# Designing an antibody Fv against a CDGSH iron-sulfur domain protein

The target is a CDGSH iron-sulfur domain-containing protein from Flavobacterium.

Target sequence: MSKTKLTVTKNGFIKIDGDFEIVDQEGKVYDLQGRTALGLCRCGLSANKPFCDGAHRNGFEHEPTAFDLPPMKAK

Starting Fv, numbered sequentially along each chain: VH: QITLKESGPTLVKPTQTLTLTCTVSGFSLTNYQVHWIRQPPGKALEWLGVIFTDDRKNYNAAFMSRLTITKDNSKNQVVLTMNNMDPVDTATYYCARYDIFVLSSDYWGQGTLVTVSS VL: DIQMTQSPSSLSASVGDRVTITCKASQDVSIRLAWYQQKPGKAPKLLIYDVKRRHTGVPDRFSGSGYGTDFTFTISSLQPEDIATYFCQQLFSKTPTFGQGTKLEIK

The predicted pose of the binder on its target:
Amino acid sequence: MSKTKLTVTKNGFIKIDGDFEIVDQEGKVYDLQGRTALGLCRCGLSANKPFCDGAHRNGFEHEPTAFDLPPMKAK
Amino acid sequence: QITLKESGPTLVKPTQTLTLTCTVSGFSLTNYQVHWIRQPPGKALEWLGVIFTDDRKNYNAAFMSRLTITKDNSKNQVVLTMNNMDPVDTATYYCARYDIFVLSSDYWGQGTLVTVSS
Amino acid sequence: DIQMTQSPSSLSASVGDRVTITCKASQDVSIRLAWYQQKPGKAPKLLIYDVKRRHTGVPDRFSGSGYGTDFTFTISSLQPEDIATYFCQQLFSKTPTFGQGTKLEIK
Repeated sequence: MSKTKLTVTKNGFIKIDGDFEIVDQEGKVYDLQGRTALGLCRCGLSANKPFCDGAHRNGFEHEPTAFDLPPMKAK
Repeated sequence: QITLKESGPTLVKPTQTLTLTCTVSGFSLTNYQVHWIRQPPGKALEWLGVIFTDDRKNYNAAFMSRLTITKDNSKNQVVLTMNNMDPVDTATYYCARYDIFVLSSDYWGQGTLVTVSS
Repeated sequence: DIQMTQSPSSLSASVGDRVTITCKASQDVSIRLAWYQQKPGKAPKLLIYDVKRRHTGVPDRFSGSGYGTDFTFTISSLQPEDIATYFCQQLFSKTPTFGQGTKLEIK
């Protein structure tokens, strides 16, 4: 089974591709209606949060480049 | 079944204002954006603008001075108004649904040819 | 505006042939590229979105690839019902733009 892939797009959304679940802050599940790919808002301007609706195209700018996170503390 | 249908005049004289109505069925305008696109005869499609679910609008800069898009969610109608029509605006005009989970125009109306001539 | 240039402008192929159409963007559009089919007298129909994802009901013979500025659309085995004009569209910038189209005919 391949991992679910999250892709941070230039000037845009986070694309989720694979087998996943989205829950709200109370743990209730969004019904994805069988979808296995979708975009999450990064710009804060979507009218359909948390999902991307293309609002980022009006001025949101970011050139994502992967970097290493700090090490976690070992126990 | 998802449908969109453009209606309005098919002949407009230069300088007049074009008003087209897109009537939608099978989906709610509170959940989907509608885009307007036109195709001049023998030429590429041109994106005109969008109305978002919350009534925000983005217009193609080339047309924004004379273009207005509005909607009435309860009537399932989106209205395109374009002022100061010119013969170069002769085109087939389409409205299209934009699905945010596809982030593209997934269903289009059949289009209506608008001819601008004296 | 980002200009989209398709190649070729037209082509003829036989049933069963592999057909390839390219689309070149004047600027980086990342993965934000769609392909449409437009049959004579009909509205465009979405085939491929985000470069390679087939829209619902689109046959497996249609595929897409590419990234950034260079994109390819392929029909693996041409069928008679595939006679149409094919367009790319970038959905990266503020004003989405379309390629000029590729007219596909059957020999």

All structures here are predicted, and every change in binding is a model's estimate from those structures rather than a measurement.

## Around target F13, D53 and F51

The first variant carries light-chain R32M, which replaces a CDR-L1 arginine lying against target F13. It is a poorer predicted binder than the starting design, which remains the template, the best design so far. The model cannot place the methionine reliably, so contacts offer no explanation.

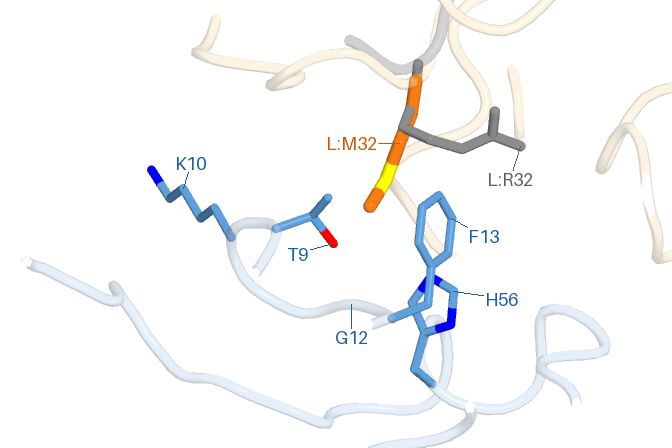
Light-chain R32M near target F13 and H56, with the old side chain gray, the new one orange and target residues blue. Here and below, any dashes link polar atoms that lie close in one sampled model; only those that persist from model to model count as bonds in the text.

In CDR-H2, heavy-chain R56 forms a salt bridge with target D53 and a hydrogen bond to the backbone of target L45. The substitution R56M gives a poorer predicted binder and is dropped. The new side chain's position is uncertain, but methionine can reproduce neither polar interaction, which is the likely cost.

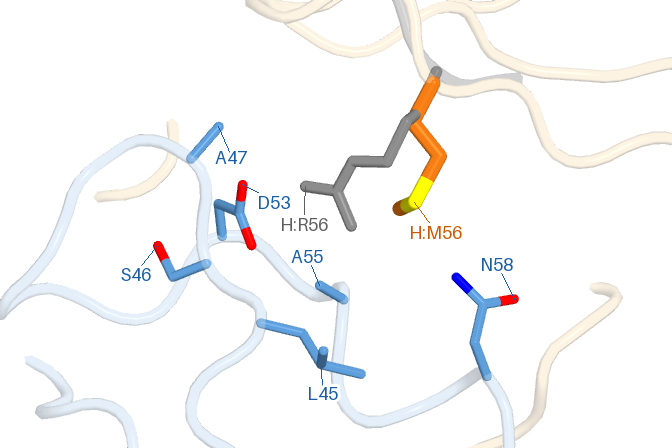
Heavy-chain R56M, with target L45, S46, A47 and D53.

Heavy-chain F101V shrinks a CDR-H3 residue that rests against target R35 and F51. Predicted binding is poorer, so the phenylalanine stays. Valine has no dependable modelled position; it may be too short to reach the arginine and the aromatic ring, both natural partners for phenylalanine.

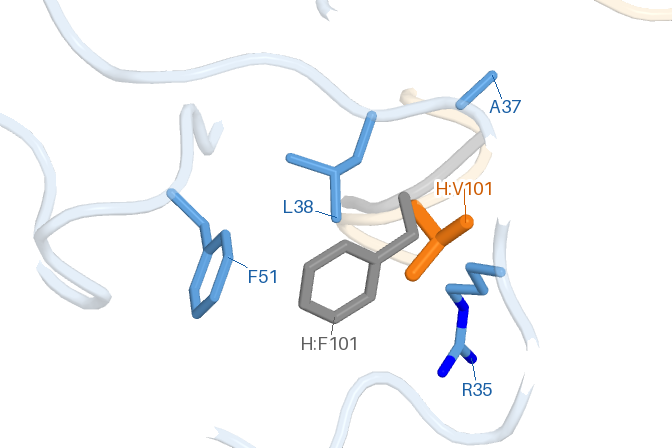
Heavy-chain F101V, with target R35, A37, L38 and F51.

## The target's K15–D17 strand and the region around its helix

Light-chain R53Y changes a CDR-L2 arginine that forms a salt bridge with target D17 but also sits near the positive charge of target K15. This variant is a better predicted binder and becomes the template. The tyrosine lies against both target residues and hydrogen-bonds to D17, so it probably relieves repulsion while keeping a polar link. Elsewhere, heavy-chain N58 gains a hydrogen bond to target N58, and light-chain I31 meets target T9.

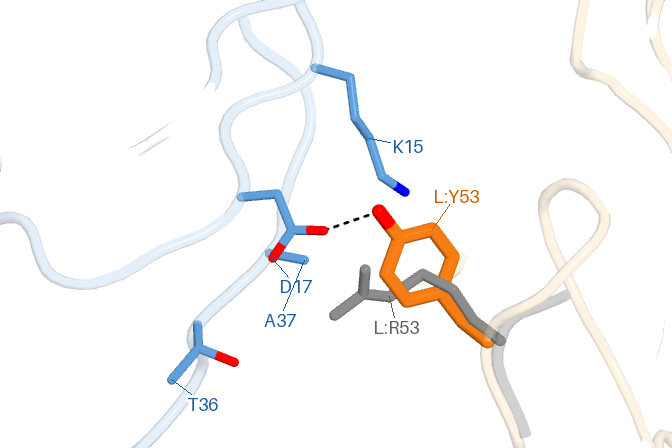
Light-chain R53Y, with target K15, D17, T36 and A37.

In this template, light-chain S93 of CDR-L3 only grazes target R57. With S93G, predicted binding is essentially unchanged, and the serine is kept. The glycine backbone hydrogen-bonds to target R57, while target N58 trades its hydrogen bond with heavy-chain N58 for one with light-chain K94. These rearrangements appear to balance out.

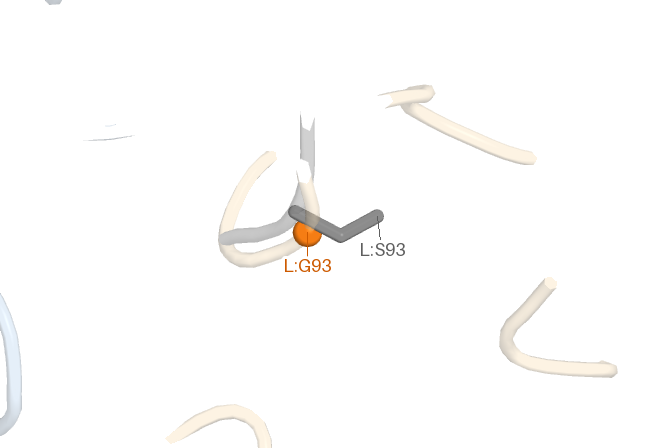
Light-chain S93G, with no target residue near enough to be drawn.

Heavy-chain N58S shortens the CDR-H2 residue that hydrogen-bonds to target N58. The result is a comparable predicted binder, and the template stands. Serine bonds to the same partner, suggesting that either small polar side chain can do the job.

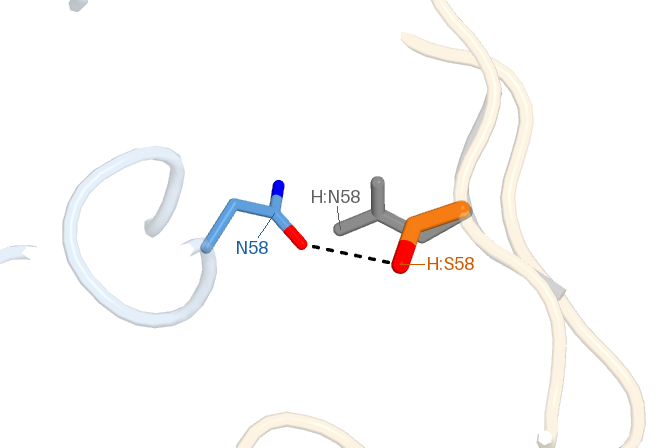
Heavy-chain N58S beside target N58.

Also in CDR-H2, heavy-chain F52W enlarges a ring that contacts target D53 and A55. This variant is neither a better nor a poorer predicted binder and is not adopted. Tryptophan keeps the contact with D53 but not A55; the larger ring seems to fit without adding anything useful.

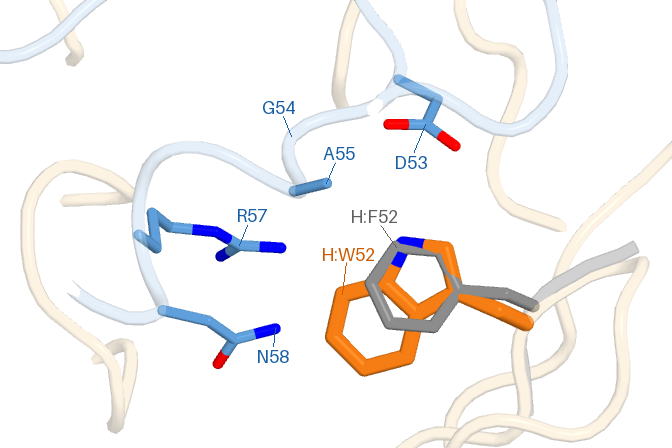
Heavy-chain F52W, with target D53, G54, A55 and R57.

## Where CDR-L1 and CDR-L3 meet the target

Light-chain S30R puts arginine in place of a CDR-L1 serine that lightly brushes target T9 and K10. It makes a far poorer predicted binder and is discarded. The arginine cannot be positioned with confidence, so any reason is tentative, but a long, positive side chain could crowd this spot and repel target K10.

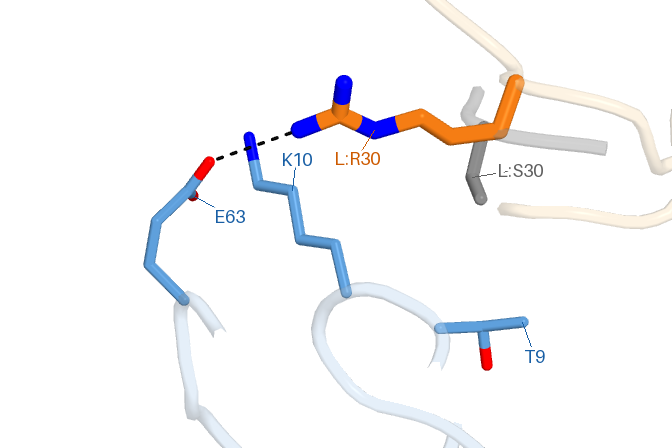
Light-chain S30R, with target T9, K10 and E63.

Light-chain R32E reverses the charge of the arginine lying against target F13. The outcome is a better predicted binder, and the template now holds light-chain R53Y+R32E. Glutamate retains the F13 contact and adds a hydrogen bond to target H56 and a salt bridge with target R57. Heavy-chain Y98 also regains a hydrogen bond to R57 seen in the starting design, and light-chain K94 touches target N58. An acid plausibly complements this basic patch in a way that neither arginine nor methionine can.

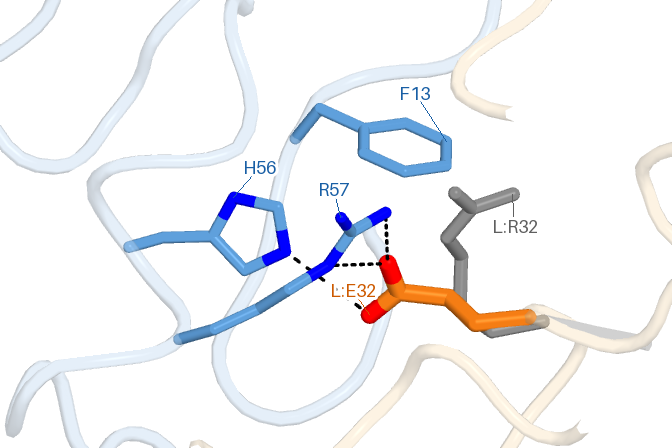
Light-chain R32E, with target F13, H56 and R57.

Light-chain P96, in CDR-L3, has no consistent contact with the target. P96L yields a better predicted binder and joins the template. The leucine only skims target R57, while heavy-chain F52 gains contact with target G54 and light-chain K94 loses its contact with target N58. These small shifts do not clearly explain the gain, though removing proline may let the loop settle differently.

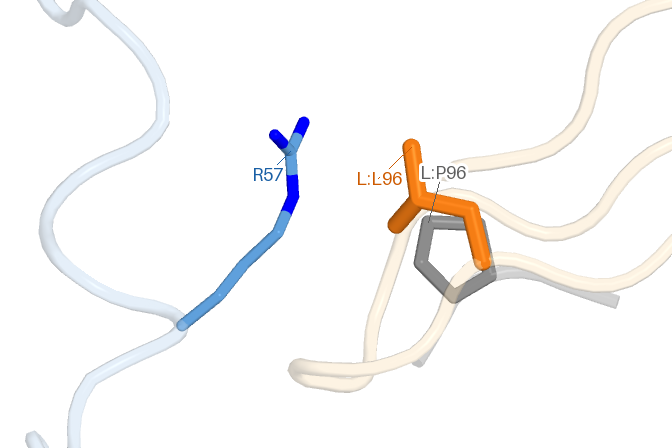
Light-chain P96L beside target R57.

In the same loop, light-chain F92D exchanges a ring resting on target K10 and N11 for a short acid. The variant is a poorer predicted binder and is set aside. Aspartate makes only glancing contact with target K10 and R57. Light-chain D28, I31 and L96 pick up packing against target K10, K15 and R57, respectively, but this apparently cannot replace the ring. A nearby lysine does not guarantee that an acid will help.

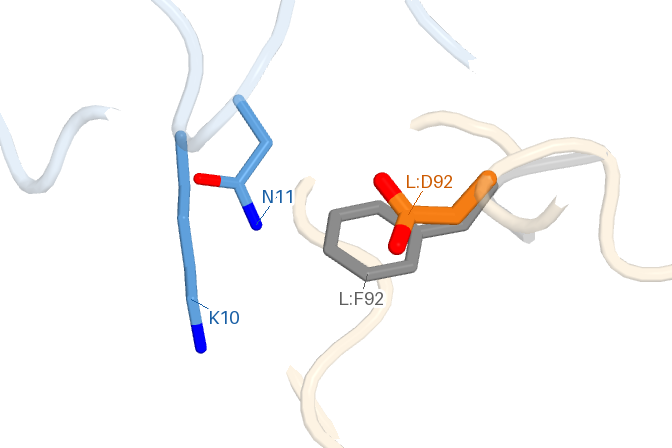
Light-chain F92D, with target K10 and N11.

## The target stretch from D53 to R57

Heavy-chain F52 now covers target D53, G54 and A55. Replacing it through F52K produces a poorer predicted binder, so the template is retained. Lysine sits at the edge of contact with target G54, A55 and N58 and forms no salt bridge with D53. A flat ring probably covers these small residues more effectively than a flexible, charged chain.

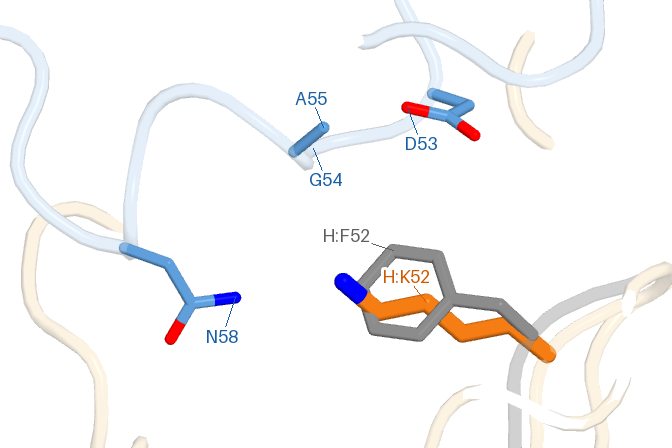
Heavy-chain F52K, with target D53, G54, A55 and N58.

Light-chain L91Q alters a CDR-L3 residue whose backbone hydrogen-bonds to target R57. Predicted binding holds level, and leucine remains. The bond persists with glutamine, and light-chain L96 moves into fuller contact with R57. Because the bond comes from the main chain, the side chain at light-chain position 91 may matter little.

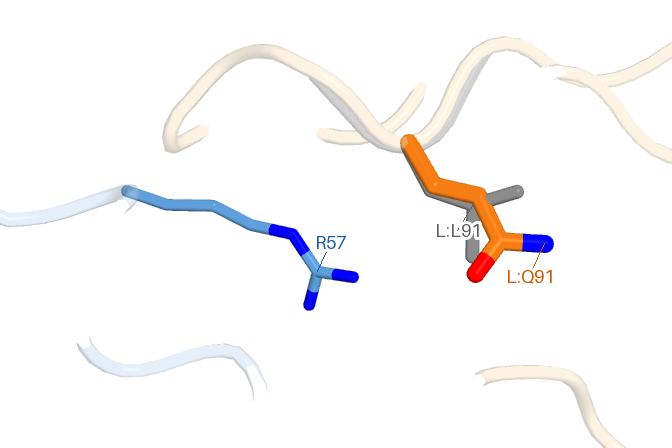
Light-chain L91Q beside target R57.

Heavy-chain F52W comes up again, now in a template where the phenylalanine touches target G54 as well as D53 and A55. It gives a roughly equivalent predicted binder and is not carried forward. Tryptophan hydrogen-bonds to the backbone of D53, and light-chain L96 presses against target R57, but light-chain E32 loses its salt bridge to that arginine. The gains and losses may cancel.

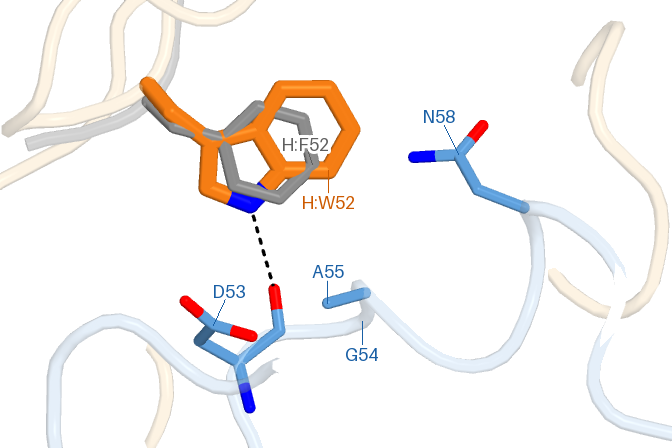
Heavy-chain F52W, with target D53, G54, A55 and N58.

## The light chain against the target's strands

Light-chain I31W introduces a large aromatic group where a CDR-L1 isoleucine nestles against target T9 and F13. This is a poorer predicted binder, and isoleucine is kept. Tryptophan holds on to T9 but loses F13, which suggests that its shape fits the strands less well. Light-chain L96 again gains contact with target R57.

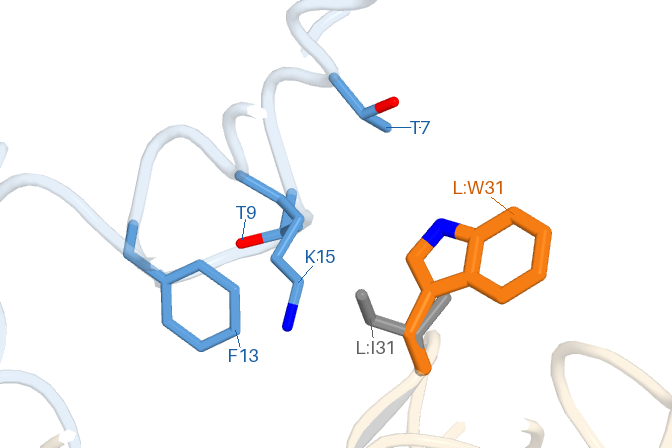
Light-chain I31W, with target T7, T9, F13 and K15.

Light-chain E32N replaces the glutamate that touches target F13, hydrogen-bonds to target H56 and pairs with target R57. A poorer predicted binder results, leaving the template as it is. The shorter, neutral asparagine hardly reaches F13 and makes neither polar interaction, although light-chain L96 closes in on R57. Together with the other variants at this position, this points to a need for negative charge, sufficient reach, or both.

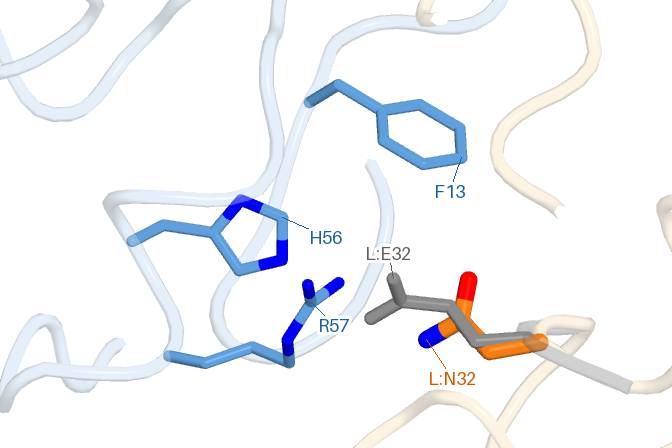
Light-chain E32N, with target F13, H56 and R57.

Light-chain Y53 lies across target K15, D17 and A37 and hydrogen-bonds to D17. With Y53K, the Fv is a poorer predicted binder, so tyrosine stays. Lysine forms a salt bridge with D17 and light-chain L96 gains contact with target R57, but the ring's packing is gone. As with the original arginine, an ion pair beside target K15 seems worth less than a neutral ring covering both charges.

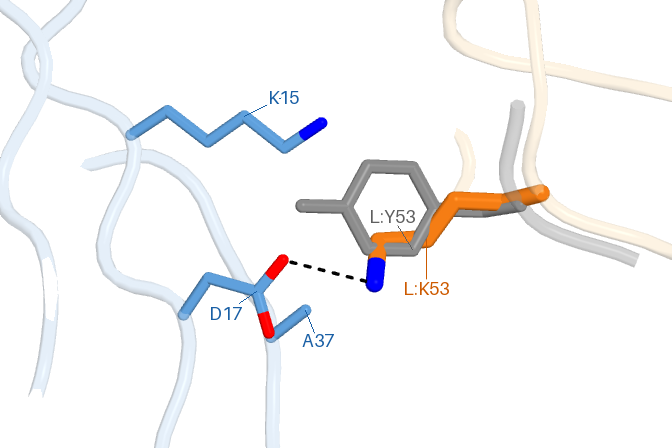
Light-chain Y53K, with target K15, D17 and A37.

Light-chain I31Y substitutes tyrosine for the isoleucine against target T9 and F13. The variant is a poorer predicted binder and is not kept. Tyrosine makes only marginal contact with target T7 and T9. Light-chain D28 is no longer close to the like charge of target E63, and light-chain L96 settles against target R57, yet the lost packing on the strands presumably matters more.

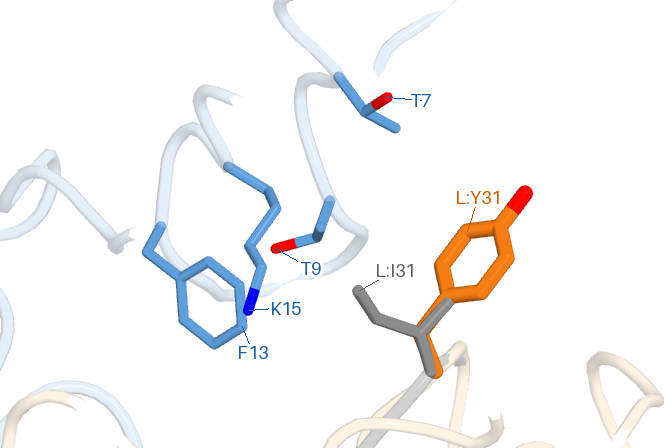
Light-chain I31Y, with target T7, T9, F13 and K15.

## The interface as a whole

The best design carries light-chain R32E+Y53 and L96, that is, the substitutions R32E+R53Y+P96L, with the heavy chain unchanged. It is a far better predicted binder than the starting Fv, and its interface is modelled with confidence.

Final Fv: VH: QITLKESGPTLVKPTQTLTLTCTVSGFSLTNYQVHWIRQPPGKALEWLGVIFTDDRKNYNAAFMSRLTITKDNSKNQVVLTMNNMDPVDTATYYCARYDIFVLSSDYWGQGTLVTVSS VL: DIQMTQSPSSLSASVGDRVTITCKASQDVSIELAWYQQKPGKAPKLLIYDVKYRHTGVPDRFSGSGYGTDFTFTISSLQPEDIATYFCQQLFSKTLTFGQGTKLEIK

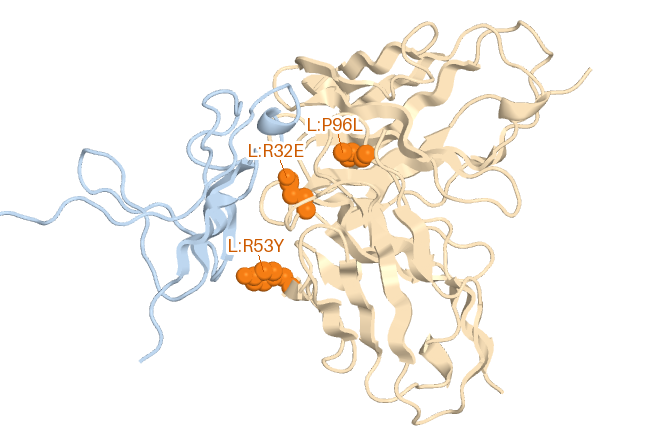
The whole final complex, with the target pale blue, the binder pale orange and side chains that differ from the start as orange spheres.

On the heavy chain, the predictions favor keeping the contacts around target D53. Heavy-chain R56 supplies the opposite charge, position 52 suits an aromatic ring, either phenylalanine or tryptophan, and F101 covers target R35, L38 and F51. Heavy-chain Q33, I100 and L103 also contact D53, but no variant tests their importance.

On the light chain, the predictions favor glutamate at 32 for target H56 and R57, and tyrosine at 53 across target K15 and D17. They also prefer isoleucine at light-chain 31 against the strands, phenylalanine at 92 against target K10 and N11, and, for less clear reasons, leucine over proline at 96. Light-chain 91 and 93 and heavy-chain 58 tolerate the substitutions tried.

The predictions argue against positive side chains at light-chain 30, 32 and 53, which lie near target K10, R57 and K15, and against bulky rings at light-chain 31. They also disfavor trading a well-seated aromatic ring for a smaller or charged side chain, even when the target offers an opposite charge close by.